The target is a GntR family transcriptional regulator.

Target sequence: MSLNQKIRGSTRAYSYELIKERILHLELKPGTKISEKEIADELEVSRTPVREAFMKLAEEELLDIIPQSGTIVSHINLEHVEEGRFMREKIEKEIVALACASFAEEFKFRLETNIAMQEVCMDKNNFYRLFELDEEFHQILFQGTGKMRTWKMLQQLNIPFNRLRILRLSEDINSEIIISQHKEIYQLIKERQTEQAMKVMEAHLRLVVVEQETVKAKYPHYFI

Starting minibinder sequence: MDIGKALKRLIKKYIGTTDDPYEFFDNVIDEFREEAGDDYLIEVMYFDKDNPEDNTKTYVADVVVVPADADEDDLDAIETYYVVFTKDLSNQ

Structure prediction before any mutation:
């Protein structure tokens, strides 16, 4: 699904979303040097909305703006990855516990059909779409337990964690295991198996700890 | 309007009425559009995949729904729903 198939905001929001998409899709790789002028020319917009987008992306750890030296796509900081993973693990274990206690049928329907779509999209050429579906699976859990403000706060801080997850999916590392764990979590919520659902969610969110060494060995220049 | 409940009801209404996945999707989505009226902007895309181990094929309609009065910048107003049809290929 392209950016143009969704409702688009102002020229400022358009520039930000497109640049972010290119970074997250690994079209602009970690360490790549970019300029406001080149991006503005390519997008056929003025430099002002691009400059504003660069500033926001820098706040989100996606760009490093180096005075008098230029702008580069940020490297992935593994310490920040671990902090994001830690927050997600602790909070989402409690989220699945709440879902086991009470979770409306419409949210169960949305989890089930989201998983079906993940299976349809399991292809490393679709890795970003699979990442979006994975994120949506987790978001539905927060929606169904009344914790969307918490989800929004987590998303602000989870960019490095998500960049590692996207990179892992681009290499098709454990994609089948990830979907299998989503199925297991869904079934355990239906069965109201609280302790086991929490254990599976914990294992699910710890998967990246094991996988990051594989990804780092293949792309050592992407990390700091 | 509770979109998830509406789609579940329409799926239940039309499940088993046809063995053609796209006829099924047309029935569900056309009636959903009528119920939604002008209150929502609705876009649909279709995907499918063979499941050789099960001898089935899964078809999915990706239904993107936005309230017609939503702010252009409000990405949280965009909701996505999936309508799934699995076809048994064992009768070949």
């Amino acid at each position: 699904m392209s950016l143009n198939q969704k409702i688009r905001g102002s020229t400022r929001a358009y520039s930000y979303e497109l640049i972010k998409e290119r970074i997250l899709h690994l079209e602009l790789k970690p360490g790549t040097k970019i300029s406001e002028k080149e991006i503005a020319d390519e997008l056929e917009v003025s430099r002002t909305p691009v400059r504003e987008a660069f500033m926001k992306l820098a706040e989100e750890e996606l760009l490093d703006i180096i005075p008098q030296s230029g702008t580069i796509v940020s490297h992935i900081n593994l310490e920040h990855v671990e902090e994001g993973r830690f927050m997600r693990e602790k909070i989402e274990k409690e989220i699945v516990a709440l879902a086991c206690a009470s979770f409306a049928e419409e949210f169960k329907f949305r989890l089930e059909t989201n998983i079906a779509m993940q299976e349809v999209c399991m292809d490393k050429n679709n890795f970003y779409r699979l990442f979006e579906l994975d994120e949506e699976f987790h978001q539905i859990l927060f929606q169904g337990t009344g914790k969307m403000r918490t989800w929004k706060m987590l998303q602000q801080l989870n960019i490095p964690f998500n960049r590692l997850r996207i990179l892992r999916l681009s290499e098709d590392i454990n994609s089948e295991i990830i979907i299998s764990q989503h199925k297991e979590i869904y079934q355990l919520i239906k069965e109201r198996q609280t302790e086991q659902a929490m254990k599976v969610m914990e294992a699910h969110l710890r998967l990246v700890v094991v996988e990051q060494e594989t990804v780092k060995a293949k792309y050592p220049h992407y990390f700091i | 309007m509770d979109i998830g409940k509406a789609l579940k009801r329409l799926i239940k209404k039309y499940i088993g009425t046809t063995d053609d996945p796209y006829e099924f999707f047309d029935n569900v989505i056309d009636e959903f559009r009528e119920e939604a009226g002008d209150d929502y902007l609705i876009e649909v895309m279709y995907f499918d995949k063979d499941n050789p181990e099960d001898n089935t094929k899964t078809y999915v309609a990706d239904v993107v729904v936005v309230p017609a009065d939503a702010d252009e910048d409000d990405l949280d107003a965009i909701e996505t729903y999936y309508v799934v049809f699995t076809k048994d290929l064992s009768n070949q």

All structures and binding outcomes described here are predicted, not measured.

## Round 1: K8Y

The starting design serves as the first parent sequence. K8Y replaces a lysine in binder helix 1 that rests against target F109. The predicted verdict on K8Y is improved binding. Y8 keeps that contact and also meets target E105 and E106, probably because its ring covers more of the target helix. Elsewhere, binder K49 trades a hydrogen bond to the backbone of target E119 for packing, and binder T58 leaves target V120. The change is carried forward.

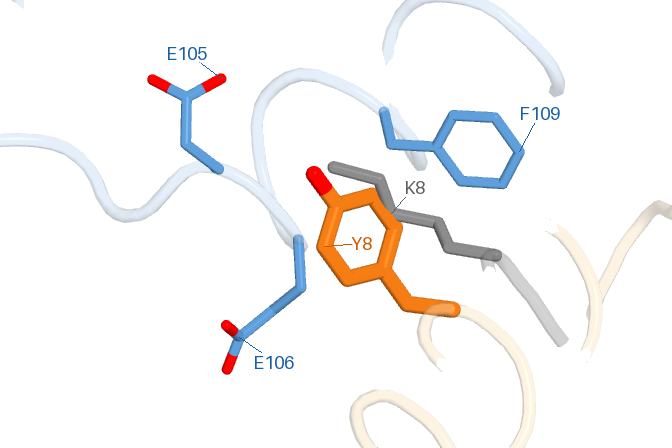
K8Y is shown with the old side chain in gray, the new one in orange, and target E105, E106 and F109 in blue. Only one of the repeated predictions is pictured each time, with dashes for its possible hydrogen bonds; the text follows the consensus of the predictions, so the two can differ.

## Round 2: L41W

L41W enlarges a residue in binder strand 1 that contacts target K6. In the model, this variant seems to bind about as strongly as the parent sequence. W41 reaches target L3 as well as K6, but the added contact brings no evident benefit. L41 is retained.

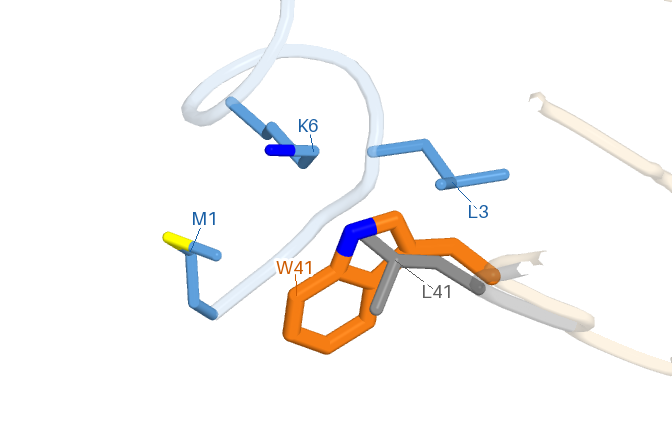
L41W is shown with target M1, L3 and K6.

## Round 3: K49D

K49D reverses the charge of a binder strand 1 residue lying against target E119, V120 and D123. Predicted affinity after K49D stands far below that of the parent sequence. The variant cannot be placed reliably on the target, so its contacts are unknown. A short, negative side chain is probably a poor substitute for a long, positive one beside these acidic residues. K49 is retained.

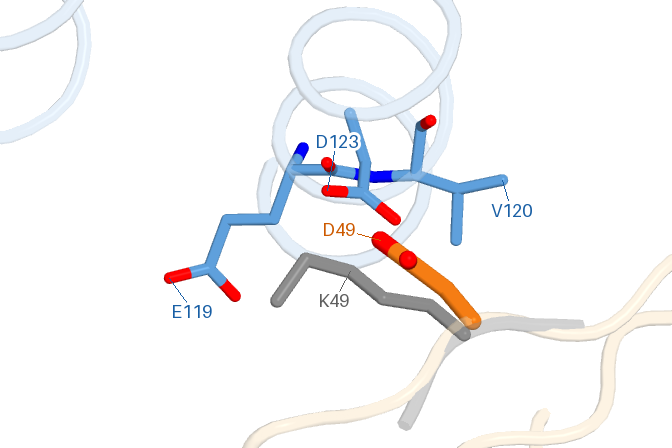
The K49D variant is laid onto the parent's pose beside target E119, V120 and D123.

## Round 4: I78M

I78M alters a binder loop residue that touches target I7. The change seems to do nothing to predicted binding. M78 has no consistent partner, and binder L41 and V66 lose contact with target K6 and L3, respectively, suggesting that these interactions contribute little. I78 is retained.

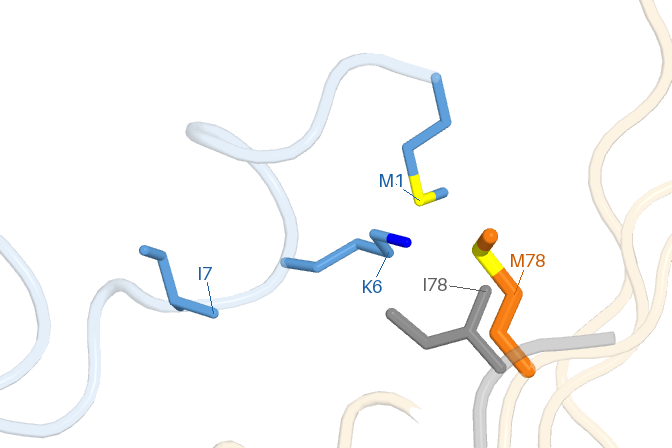
I78M is shown with target M1, K6 and I7.

## Round 5: D62E

D62E lengthens an acidic side chain in binder strand 2 that forms a salt bridge with target R129. The modeled complex suggests that D62E tightens binding relative to the parent sequence. E62 keeps the bridge, while binder D48 gains a backbone hydrogen bond to target K124 and binder Y82 loses contact with target N114. The extra methylene may let the charges pair while the neighboring strand settles more favorably. The change is carried forward.

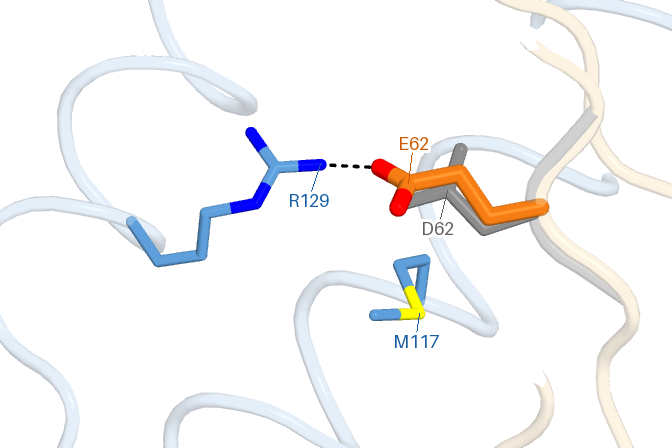
D62E is shown with target M117 and R129.

## Round 6: F47P

F47P substitutes proline for an aromatic residue in binder strand 1 that sits on target M117 and V120. F47P is expected to lower affinity sharply. No dependable binding arrangement emerges for the variant. Proline removes both the large hydrophobic ring and a backbone amide hydrogen, so lost packing, a distorted strand or both could be responsible. F47 is retained.

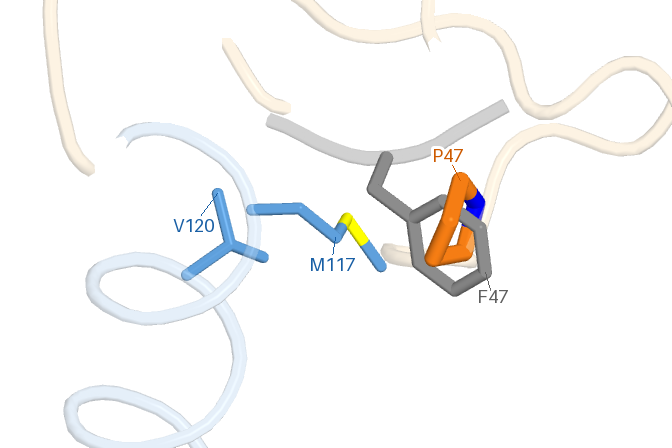
The F47P variant is laid onto the parent's pose beside target M117 and V120.

## Round 7: G4L

G4L adds a side chain in binder helix 1, where glycine only grazes target E106. The computed verdict on G4L is essentially unchanged binding. L4 lies against target E106, F107 and R110, and binder T80 gains a backbone hydrogen bond to target R110. The contacts do not explain why no gain follows. G4 is retained.

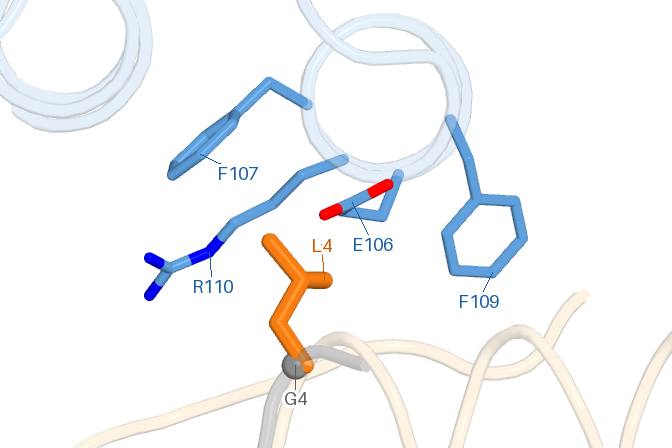
G4L is shown with target E106, F107, F109 and R110.

## Round 8: T80Y

T80Y alters a binder strand 3 residue in marginal contact with target R110 and E136. The variant is predicted to bind about as strongly as the parent sequence. Y80 merely brushes the same residues and target R129, so its ring apparently finds no surface to settle on. T80 is retained.

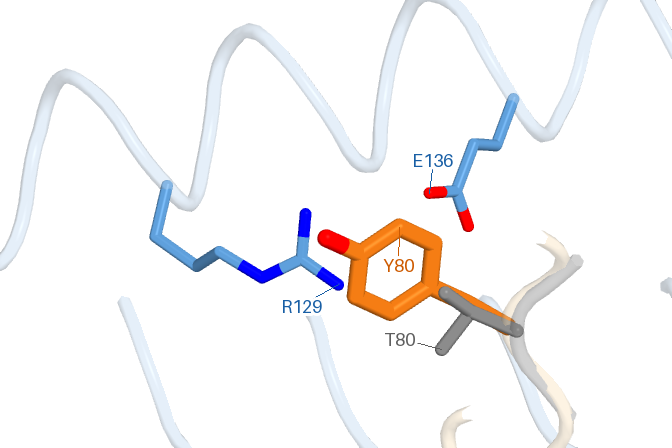
T80Y is shown with target R129 and E136.

## Round 9: D73P

D73P replaces a binder loop aspartate that hydrogen bonds to both the backbone and the side chain of target S10. Modeled affinity after D73P stands below that of the parent sequence. P73 makes no lasting contact, and the binder shifts on the target. Binder K5 now forms a salt bridge with target E106 in place of packing, and binder I15 and V60 reach target F109 and A116, respectively. Binder Y8 and L41 part from target E105 and L3. The loss of polar anchoring, or proline's rigidity, may cause the shift. D73 is retained.

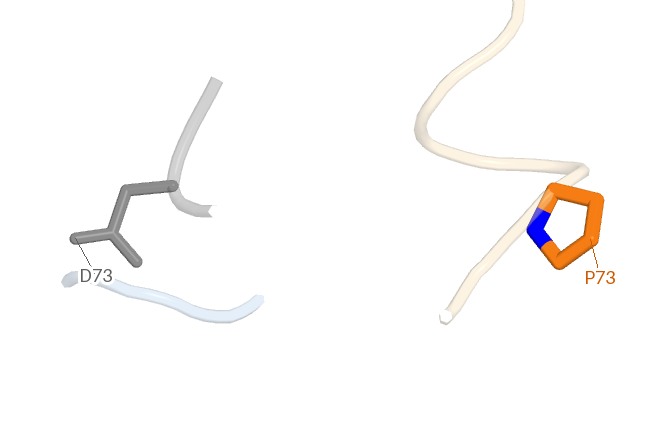
D73P is shown with the parent binder laid onto the new pose and no target residue near enough to draw.

## Round 10: K49N

K49N puts a shorter, neutral amide in place of the binder lysine spanning target E119, V120 and D123. The change seems to hurt predicted binding severely. N49 still touches V120 and D123 and hydrogen bonds to the latter, but it no longer reaches E119, and binder D48 loses its backbone bond to target K124. Together with K49D, this suggests that the site needs lysine's positive charge, its reach or both. K49 is retained.

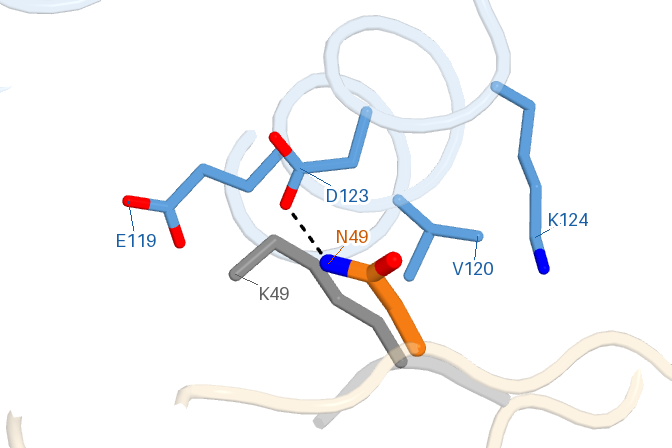
K49N is shown with target E119, V120, D123 and K124.

## Round 11: F47W

F47W enlarges the binder ring that covers target M117 and V120. The modeled complex suggests that F47W leaves binding about where it is in the parent sequence. W47 covers the same residues. Unlike proline, tryptophan offers an aromatic face and a backbone suited to a strand, which probably explains the tolerance. F47 is retained.

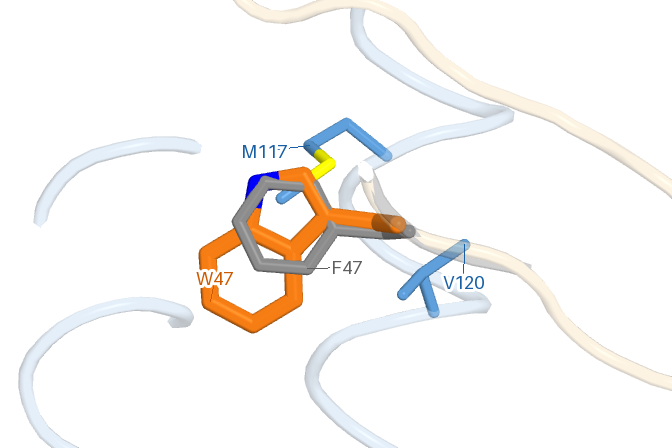
F47W is shown with target M117 and V120.

## Round 12: A70Y

A70Y alters a binder loop residue whose backbone hydrogen bonds to target K6. A70Y is expected to leave affinity intact. Y70 instead leans on target I7 and hydrogen bonds to its backbone. Nearby contacts rearrange: among them, binder D76 gains a salt bridge with target K152, while binder L41 and V66 leave target K6. Gains and losses plausibly cancel. A70 is retained.

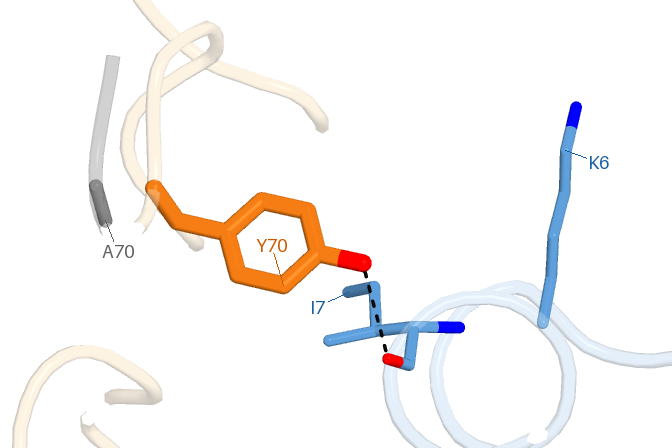
A70Y is shown with target K6 and I7.

## Round 13: I11N

I11N places a polar residue in binder helix 1, where isoleucine contacts target F109. The predicted verdict on I11N is improved binding. N11 still rests on F109, and binder D73 loses its hydrogen bond to the backbone of target S10. These contacts do not account for the improvement. The change is carried forward.

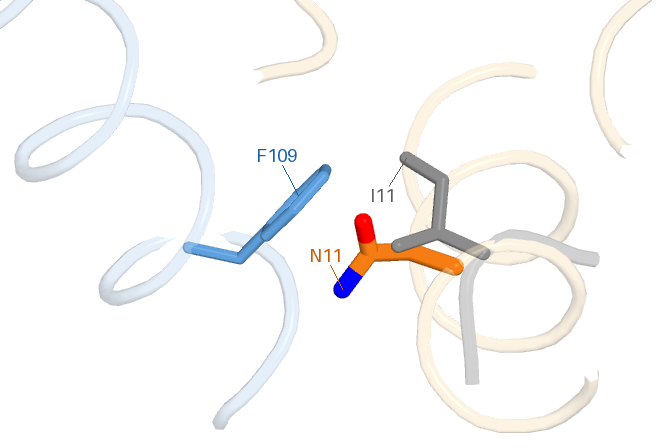
I11N is shown with target F109.

## Round 14: E72D

E72D shortens an acidic binder loop residue that lies against target G9. In the model, the variant seems to bind about as strongly as the parent sequence. D72 keeps that contact and adds a salt bridge with target K6, which may yield little because water competes for both charges. E72 is retained.

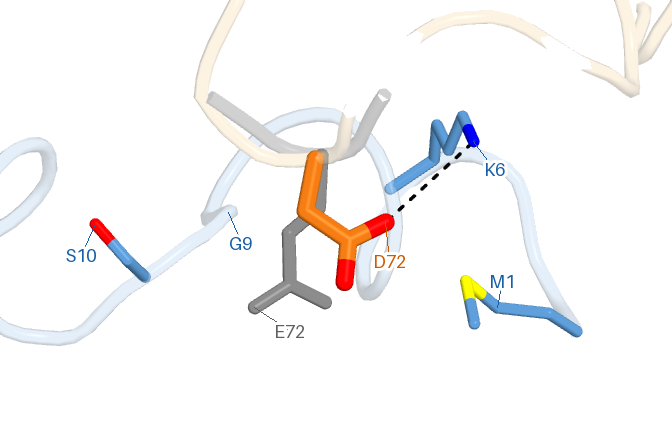
E72D is shown with target M1, K6, G9 and S10.

## Round 15: E43S

E43S removes the charge from a binder strand 1 residue with no consistent target partner. Computed affinity after E43S stands level with that of the parent sequence. S43 only skims target L3, and binder F47 loses contact with target V120. Position 43 appears too peripheral for this substitution to matter. E43 is retained.

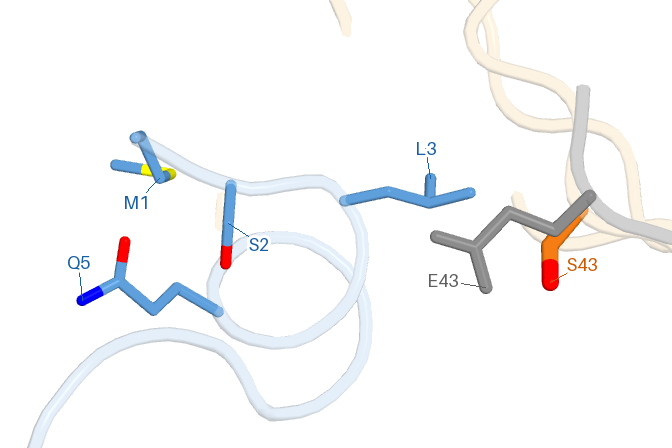
E43S is shown with target M1, S2, L3 and Q5.

## Round 16: Y81R

Y81R introduces a positive charge in binder strand 3, where tyrosine lies against target R110. The change seems to do nothing to predicted binding. R81 stays against R110 despite their like charges, and binder E72 gains contact with target S10. The preserved packing may offset any repulsion. Y81 is retained.

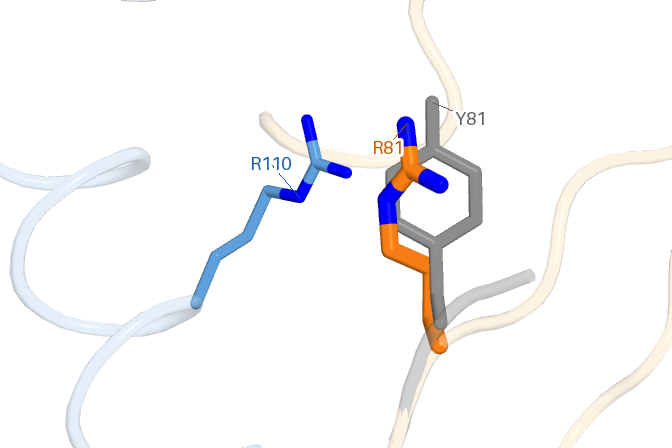
Y81R is shown with target R110.

## Final design

The best design of the series combines K8Y, D62E and I11N. It is predicted to bind far better than the starting design, and its interface is modeled with confidence.

Final sequence: MDIGKALYRLNKKYIGTTDDPYEFFDNVIDEFREEAGDDYLIEVMYFDKDNPEDNTKTYVAEVVVVPADADEDDLDAIETYYVVFTKDLSNQ

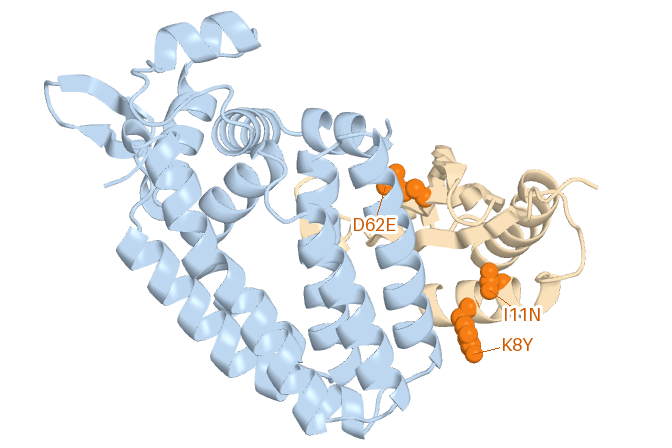
The final complex is shown with the target in pale blue, the binder in pale orange, and side chains that differ from the start as orange spheres.

## What the target asks of a binder

The predictions favor a binder whose strands engage the helical target surface from T113 to L133. Binder position 47 suits an aromatic residue, phenylalanine or tryptophan, over target M117 and V120. Position 49 suits a long, positive lysine beside target E119 and D123, and position 62 does better with glutamate than aspartate opposite target R129. Binder V60, Y82 and V84 also cover this surface, although no variant tests them.

In binder helix 1, the predictions favor tyrosine at position 8, across target E105, E106 and F109, and asparagine over isoleucine at position 11, for reasons that remain unclear. At loop position 73 they favor keeping aspartate, which in the final model hydrogen bonds to target S10 and pairs with target R12.

The predictions argue against proline at binder positions 47 and 73, and against short acidic or neutral side chains at position 49. Larger residues at positions 4, 41, 70 and 80 are tolerated without benefit, so an added contact alone is a poor guide to predicted affinity.